Minibinder variants against a bacterial DinB-like domain protein

Target sequence: MTTTDSIFQRALSAMLTEIFDGPPGQEAYVLNPGDPGLLRQLDSIDASTASERPGFERSTIASHVDHLHFGLAMLNRWAAGEANPWAGSDWNASWRRTTVTDDAWRTLRDALRDEAATWRKVVAERTNWDGMAAPAALSTAAHTAYHLGAIRQILAGVQARA

Starting binder sequence: MSFLQLYYKLKGIAIFYAEEEPTEKNLKIFKQALEILEEKKAKFLKAYKSGDFDEDVEDDLHNEFMNSVIDFFAENGLPFAIFNYAHN

Co-folded model of the target and the binder:
Amino acid sequence: MTTTDSIFQRALSAMLTEIFDGPPGQEAYVLNPGDPGLLRQLDSIDASTASERPGFERSTIASHVDHLHFGLAMLNRWAAGEANPWAGSDWNASWRRTTVTDDAWRTLRDALRDEAATWRKVVAERTNWDGMAAPAALSTAAHTAYHLGAIRQILAGVQARA
Amino acid sequence: MSFLQLYYKLKGIAIFYAEEEPTEKNLKIFKQALEILEEKKAKFLKAYKSGDFDEDVEDDLHNEFMNSVIDFFAENGLPFAIFNYAHN
């Protein structure tokens, strides 16, 4: 693995750690120090709040989390050797899942946590970052941050109505 | 407008690959990918103009778009994992 590939791997691993778990200390690139990150944020949100539409949005916190889970699960299956996990996919199924029960919400959060941990291991063990591998993997960090921002805006809207 | 955004995103990716490695084989394959995209765009515009265009029809066309392009790239040994985040 080249020096450039090693730097990219460590940078991406640091981004994923920060976004999912929060900054480990005072060094932070996107989130402020002390930020809980996505996974601890979701643990503070109950199923009722995750199912709310505070405005004219077509999606809920639950649908964003399901969407995040969908993307990571596909990439992890592909990294594990499945030739085309995307075959016949319903790309809109997660966006139609706008409500969750308490049990479904716990299951979904746990599933996302597991997929995030697996993907972080995939990134930590990958040695070749040529071609589209780097943009595809970098997109996991950017995509998760994008939806964390959306989740936080929905949450703020729900809390303002309460 | 998520359909048109998806169309342009997939078209841009196909063109990018054609320009990065312009072998005769790759240019032919990417031309075929662009033909698939134009066929699907025409189908979308026909459905949109018909007046029977709703959320279910749009969802079906989005899935058809994503799956057709990904399947074509996979069948031709082209990198297709980048498309995982083409639809938000």
């Amino acid at each position: 693995m080249t020096t450039t590939d090693s730097i990219f791997q460590r940078a991406l691993s640091a981004m994923l750690t920060e976004i999912f778990d929060g900054p480990p200390g005072q060094e932070a690139y996107v989130l402020n120090p002390g930020d809980p990150g996505l996974l601890r944020q979701l643990d503070s949100i109950d199923a009722s709040t995750a199912s709310e539409r505070p405005g004219f949005e077509r999606s809920t916190i639950a649908s964003h989390v399901d969407h995040l889970h969908f993307g990571l699960a596909m990439l992890n299956r592909w990294a594990a050797g499945e030739a085309n996990p995307w075959a016949g996919s319903d790309w809109n199924a997660s966006w139609r899942r706008t409500t969750v029960t308490d049990d479904a919400w716990r299951t979904l959060r746990d599933a996302l946590r597991d997929e995030a941990a697996t993907w972080r291991k995939v990134v930590a063990e990958r040695t070749n970052w040529d071609g589209m591998a780097a943009p595809a993997a970098l997109s996991t960090a950017a995509h998760t941050a994008y939806h964390l921002g959306a989740i936080r805006q929905i949450l703020a809207g729900v809390q303002a109505r309460a | 407008m998520s359909f048109l955004q998806l169309y342009y995103k997939l078209k841009g990716i196909a063109i990018f690959y054609a320009e990065e490695e312009p072998t005769e084989k790759n240019l032919k394959i990417f031309k075929q990918a662009l033909e698939i995209l134009e066929e699907k765009k025409a189908k979308f515009l026909k459905a949109y103009k018909s007046g029977d265009f709703d959320e279910d029809v749009e969802d079906d066309l989005h899935n058809e778009f994503m799956n057709s392009v990904i399947d074509f790239f996979a069948e031709n040994g082209l990198p297709f994992a980048i498309f995982n985040y083409a639809h938000n």

All structures and binding changes here are computed predictions, not measurements.

Design 1. In the starting binder, the first incumbent, N84 hydrogen-bonds to target W86 and the G71 backbone, while binder Y85 rests against target L75, S139, T140 and H143. It is N84F+Y85F whose consequences are modelled here: binding worsens. No reliable placement emerges. Both changes remove polar groups, which may matter, but their effects cannot be separated.

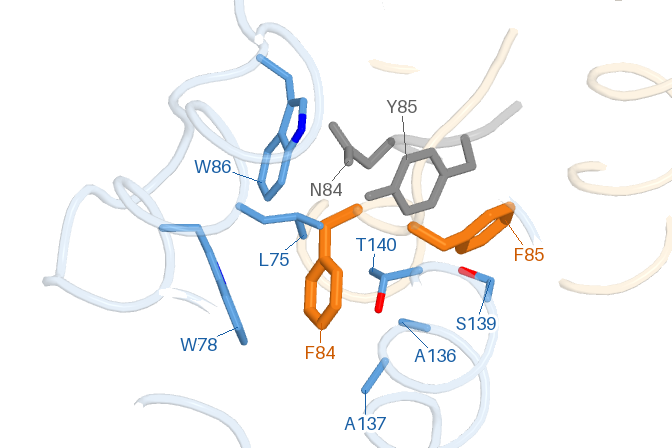
N84F+Y85F near target L75, W86, S139 and T140, with old side chains gray, new ones orange and target residues blue. Dashes in these pictures mark polar contacts in a single prediction; a bond that most other predictions lack is treated as absent in the text.

Design 2. N67S+N84F alters binder N84 again, along with N67, which touches target G88 and hydrogen-bonds to W91 and the S89 backbone. Here's the deal with this variant: it is predicted to bind far worse than the incumbent. Its position on the target is uncertain. Serine may be too short to keep the bonds of N67, and a phenyl ring cannot replace those of binder N84.

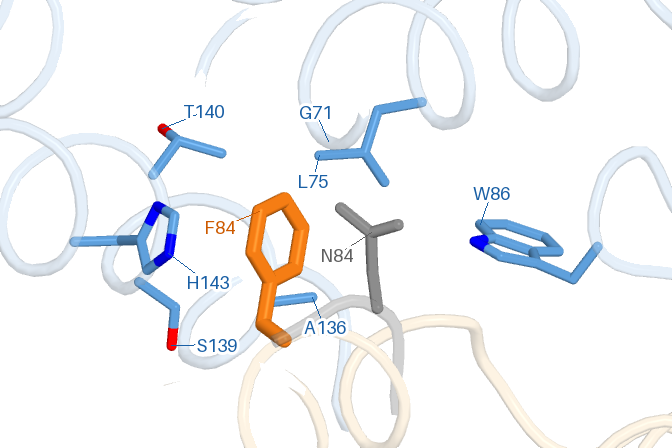
N84F, laid onto the earlier design's pose, among target G71, L75, W86 and H143.

Design 3. Binder N84 sits against target G71, L75 and W86, and the binder's terminal N88 hydrogen-bonds to target H67 and H143. In the event of N84Y+N88Q, predicted affinity decreases sharply. The complex has no dependable geometry. Both replacements can form hydrogen bonds, so their extra length is a plausible problem.

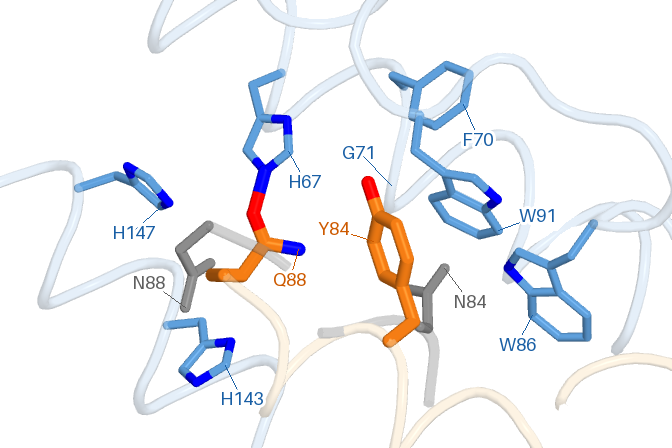
N84Y+N88Q with target H67, G71, W86, H143 and H147.

Design 4. N67Y+F80S replaces the amide that bonds to target S89 and W91 and the ring that lies against target N84 and W86. Flag on this pair: a large predicted affinity loss. New contacts cannot be assigned. Tyrosine may crowd the target loop, while serine gives up nonpolar surface.

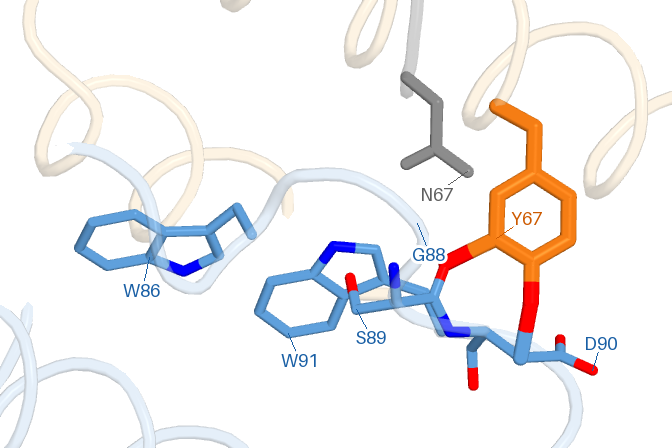
N67Y beside target W86, G88, S89 and W91.

Design 5. N67L+D71K changes two binder residues that hydrogen-bond to that loop, N67 to target S89 and W91, and D71 to target N84. For this variant, computed affinity relative to the incumbent falls steeply. No trustworthy bound arrangement appears. Leucine has no side-chain donor or acceptor, and lysine swaps a short acid for a long cation, so both attachments may be lost.

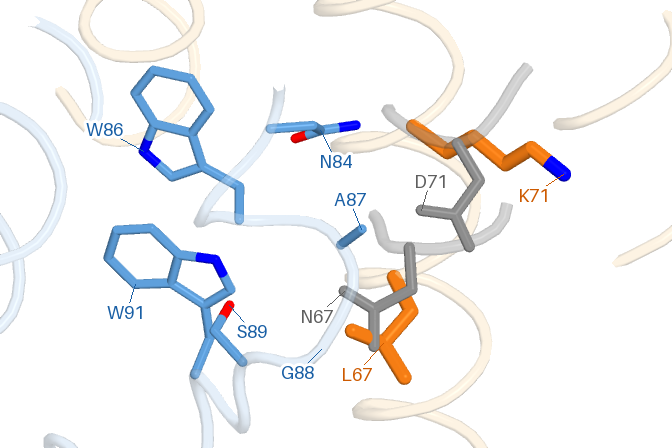
N67L+D71K with target N84, W86, S89 and W91.

Design 6. Binder I70 leans on target W86 and W91, and binder F80 on target N84 and W86. What I70S+F80P produces is tighter predicted binding, and this design becomes the incumbent. S70 only grazes target N84 and W86, P80 keeps contact with W86, and binder A74 now meets target N84. Proline often suits the start of a helix, where position 80 sits, and may steady it, though this pair alone cannot assign credit.

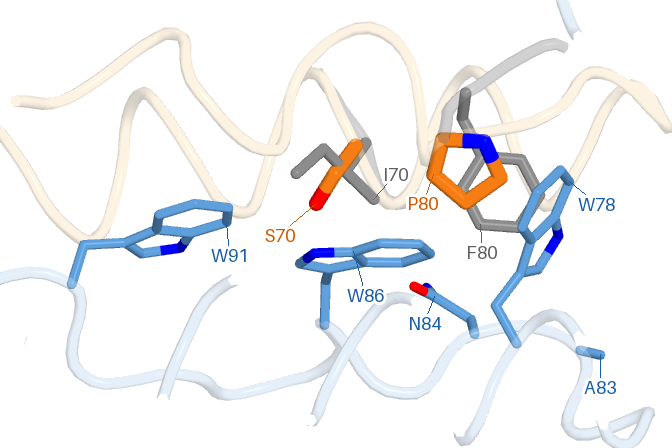
I70S+F80P with target W78, N84, W86 and W91.

Design 7. Binder N67, on the third helix, still bonds to target W91 and the S89 backbone. It is N67L alone whose consequences are modelled here: binding worsens greatly. The binder finds no convincing placement. Leucine is close to asparagine in size, so the amide's hydrogen bonds are probably what this position needs.

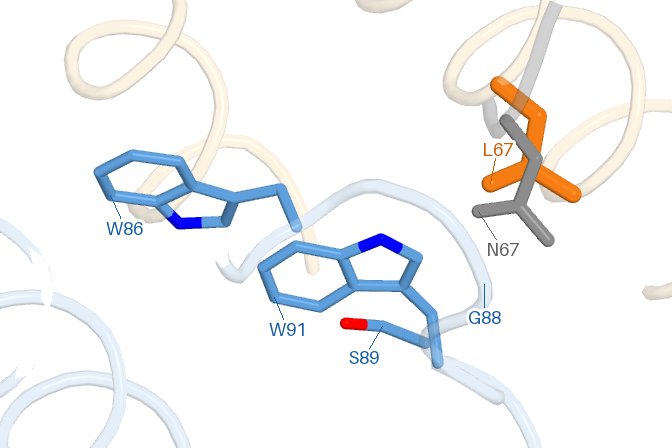
N67L beside target W86, G88, S89 and W91.

Design 8. N84I removes the binder amide that touches target L75 and bonds to G71 and W86. The deal with this variant is that it is expected to bind worse. I84 fits against target G71, W86 and W91 without either hydrogen bond, and binder N88 loses its bond to target H67. Nonpolar contact seems a poor substitute for these directional bonds.

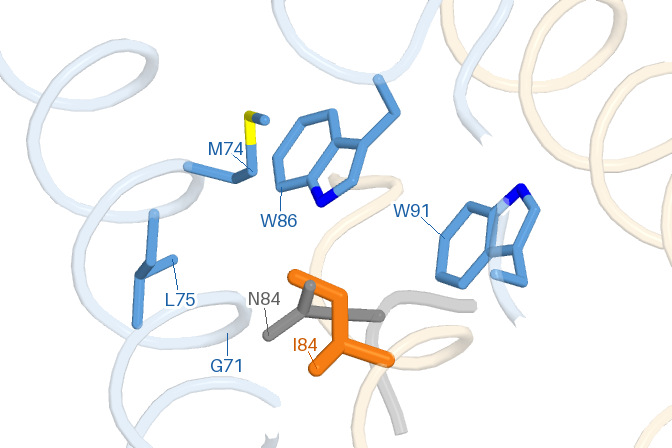
N84I among target G71, L75, W86 and W91.

Design 9. Binder N84 bonds to target G71 and W86, and its neighbour Y85 covers target L75, S139, T140 and H143. In the event of N84Y+Y85E, affinity is predicted to decrease. Y84 keeps a bond to the target G71 backbone and reaches H143, while E85 bonds to target H67 through its own backbone. Binder A81 shifts from target W78 and W86 to L75, suggesting a rearrangement that costs useful tryptophan contacts.

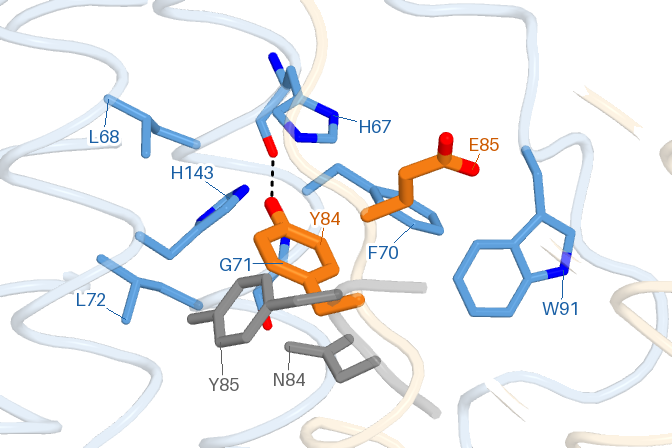
N84Y+Y85E with target H67, G71, W91 and H143.

Design 10. M66W enlarges a residue on the binder's third helix that lies against target W91. Flag on M66W: a large loss of computed affinity. The binding mode is left unresolved. Flexible methionine can probably mould itself to the target's indole where a second rigid indole cannot.

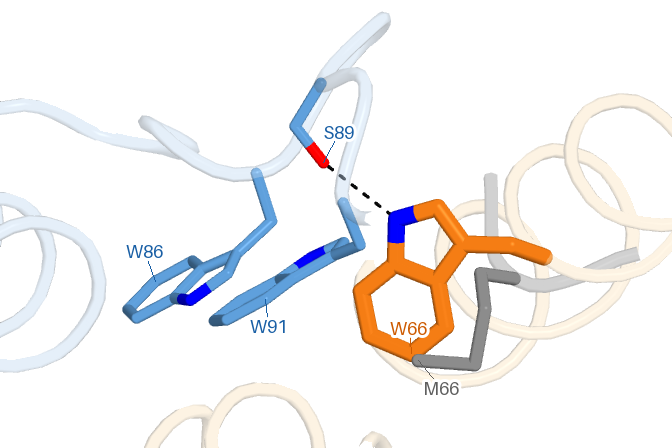
M66W near target W86, S89 and W91.

Design 11. Y85G strips away the binder ring that spans target L75, S139, T140 and H143. For this variant, predicted affinity relative to the incumbent falls. G85 scarcely reaches H143, and binder N84 loses its bonds to target G71 and W86, although binder N88 gains contact with target Y146 and H147. The tyrosine probably both covers this patch and holds its neighbour in place.

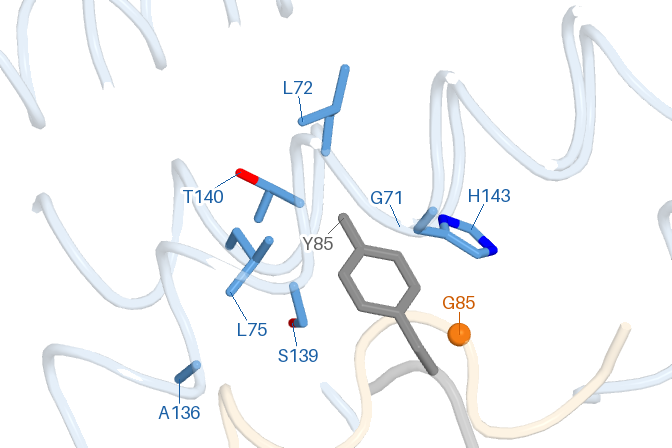
Y85G facing target L75, S139, T140 and H143.

Design 12. Binder Y17 rests on target M132, and binder H62 just brushes target N92. What Y17L+H62N produces is essentially unaltered predicted binding, so the incumbent stays. L17 still meets M132, suggesting that an aliphatic group can serve there, and N62 has no lasting partner. Binder D59 loses its salt bridge to target R96, and binder N63 its bonds to target D90 and N92, apparently at little net cost.

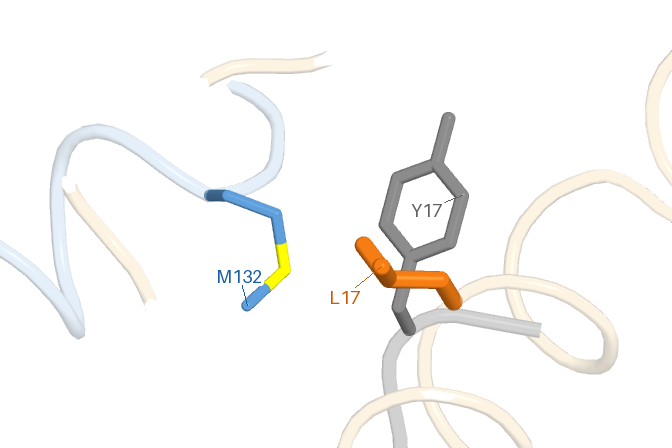
Y17L beside target M132.

Design 13. Binder S70 makes only glancing contact with target N84 and W86. It is S70I, a return to the starting residue, whose consequences are modelled here: binding improves, giving a new incumbent. I70 again lies against target W86 and W91, and burying those rings probably outweighs the lost bond from binder N63 to target N92. Only F80P now differs from the start, so the proline appears to account for the gain in design 6.

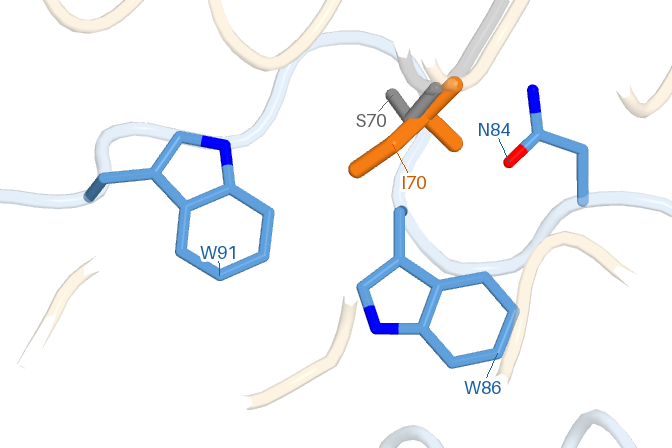
S70I with target N84, W86 and W91.

Design 14. F83E+N88V alters binder F83, which skims target W91, and binder N88, now hydrogen-bonded to target H67, H143 and H147. Here's the deal with this pair: it is predicted to bind far worse. No credible complex results. Valine's side chain cannot bond to the histidines, and a charge at position 83 may disturb the binder's last helix. Either could be responsible.

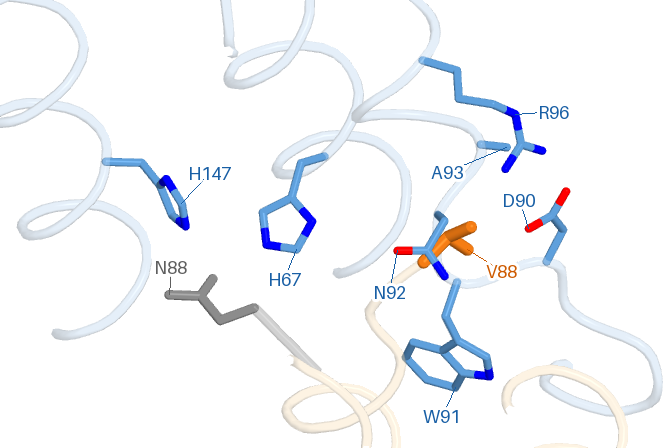
N88V, laid onto the earlier design's pose, near target H67, W91, N92 and H147.

Design 15. Binder F72, on the third helix, has no persistent contact with the target. In the event of F72L, computed affinity increases, and the change is kept. L72 also stays off the interface. Binder H62 gains a hydrogen bond to target N92, while binder E21 comes near the like-charged target D130. These mixed contacts do not clearly explain the gain, which may come from repacking within the binder.

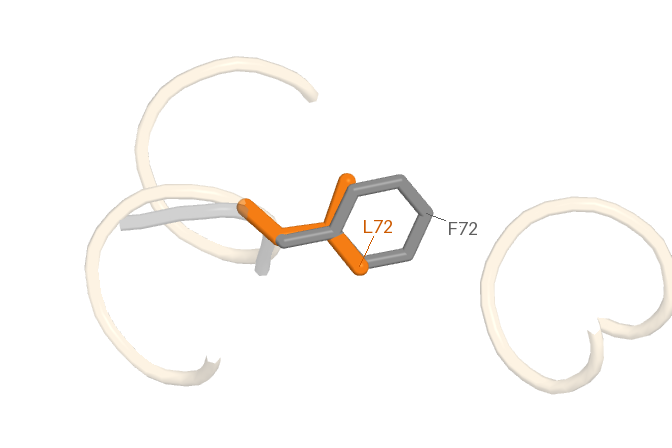
F72L, with no target residue close enough to be drawn.

Design 16. Binder F30 and F65, on the second and third helices, also lack regular target partners. What F30V+F65I produces is tighter modelled binding, and both changes carry forward. Neither new residue engages the target, but binder F16 now meets target M132, binder H87 bonds to target N92, and binder E21 no longer sits close to target D130. Smaller side chains may let the helices settle differently, though neither change is tested alone.

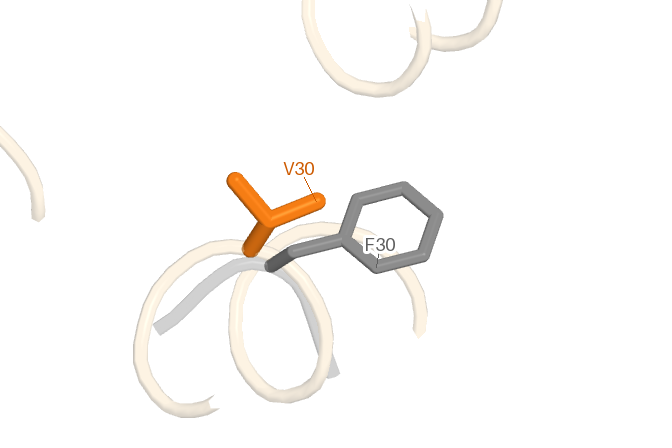
F30V, with no target residue near enough to show.

Design 16 is the best overall. It carries F30V+F65I+F72L+F80P and is predicted to bind far better than the start, with a confidently modelled interface.

Final binder sequence: MSFLQLYYKLKGIAIFYAEEEPTEKNLKIVKQALEILEEKKAKFLKAYKSGDFDEDVEDDLHNEIMNSVIDLFAENGLPPAIFNYAHN

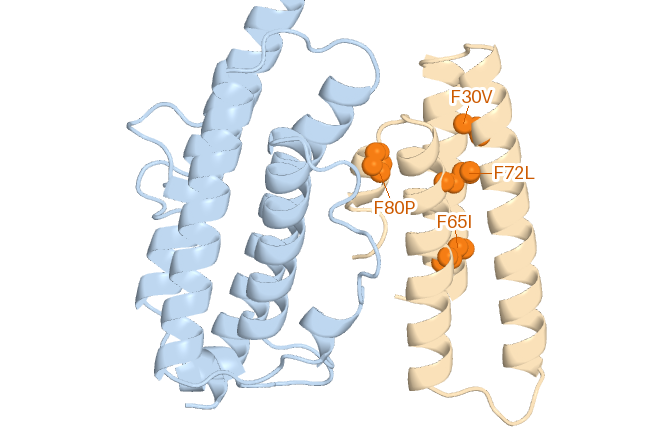
The whole final complex, with the target pale blue, the binder pale orange and the side chains that differ from the start as orange spheres.

The predictions favor compact or flexible nonpolar side chains against the target's tryptophans: binder M66 on W91, I70 on W86 and W91, and P80 and A81 on W78 and W86. They also favor keeping binder Y85 across target L75, S139, T140 and H143. Asparagines supply the polar anchors, with binder N67 bonding to target S89 and W91, and binder N84 to target G71 and W86. Binder N88 bonds to target H67, H143 and H147, though it is only tested in paired changes. Binder positions 17 and 62 look tolerant, and away from the interface the predictions prefer leucine at 72 and the valine and isoleucine pair at 30 and 65 over phenylalanines. They disfavor nonpolar or bulky replacements for the anchoring asparagines, tryptophan at 66, serine at 70 and loss of the ring at 85.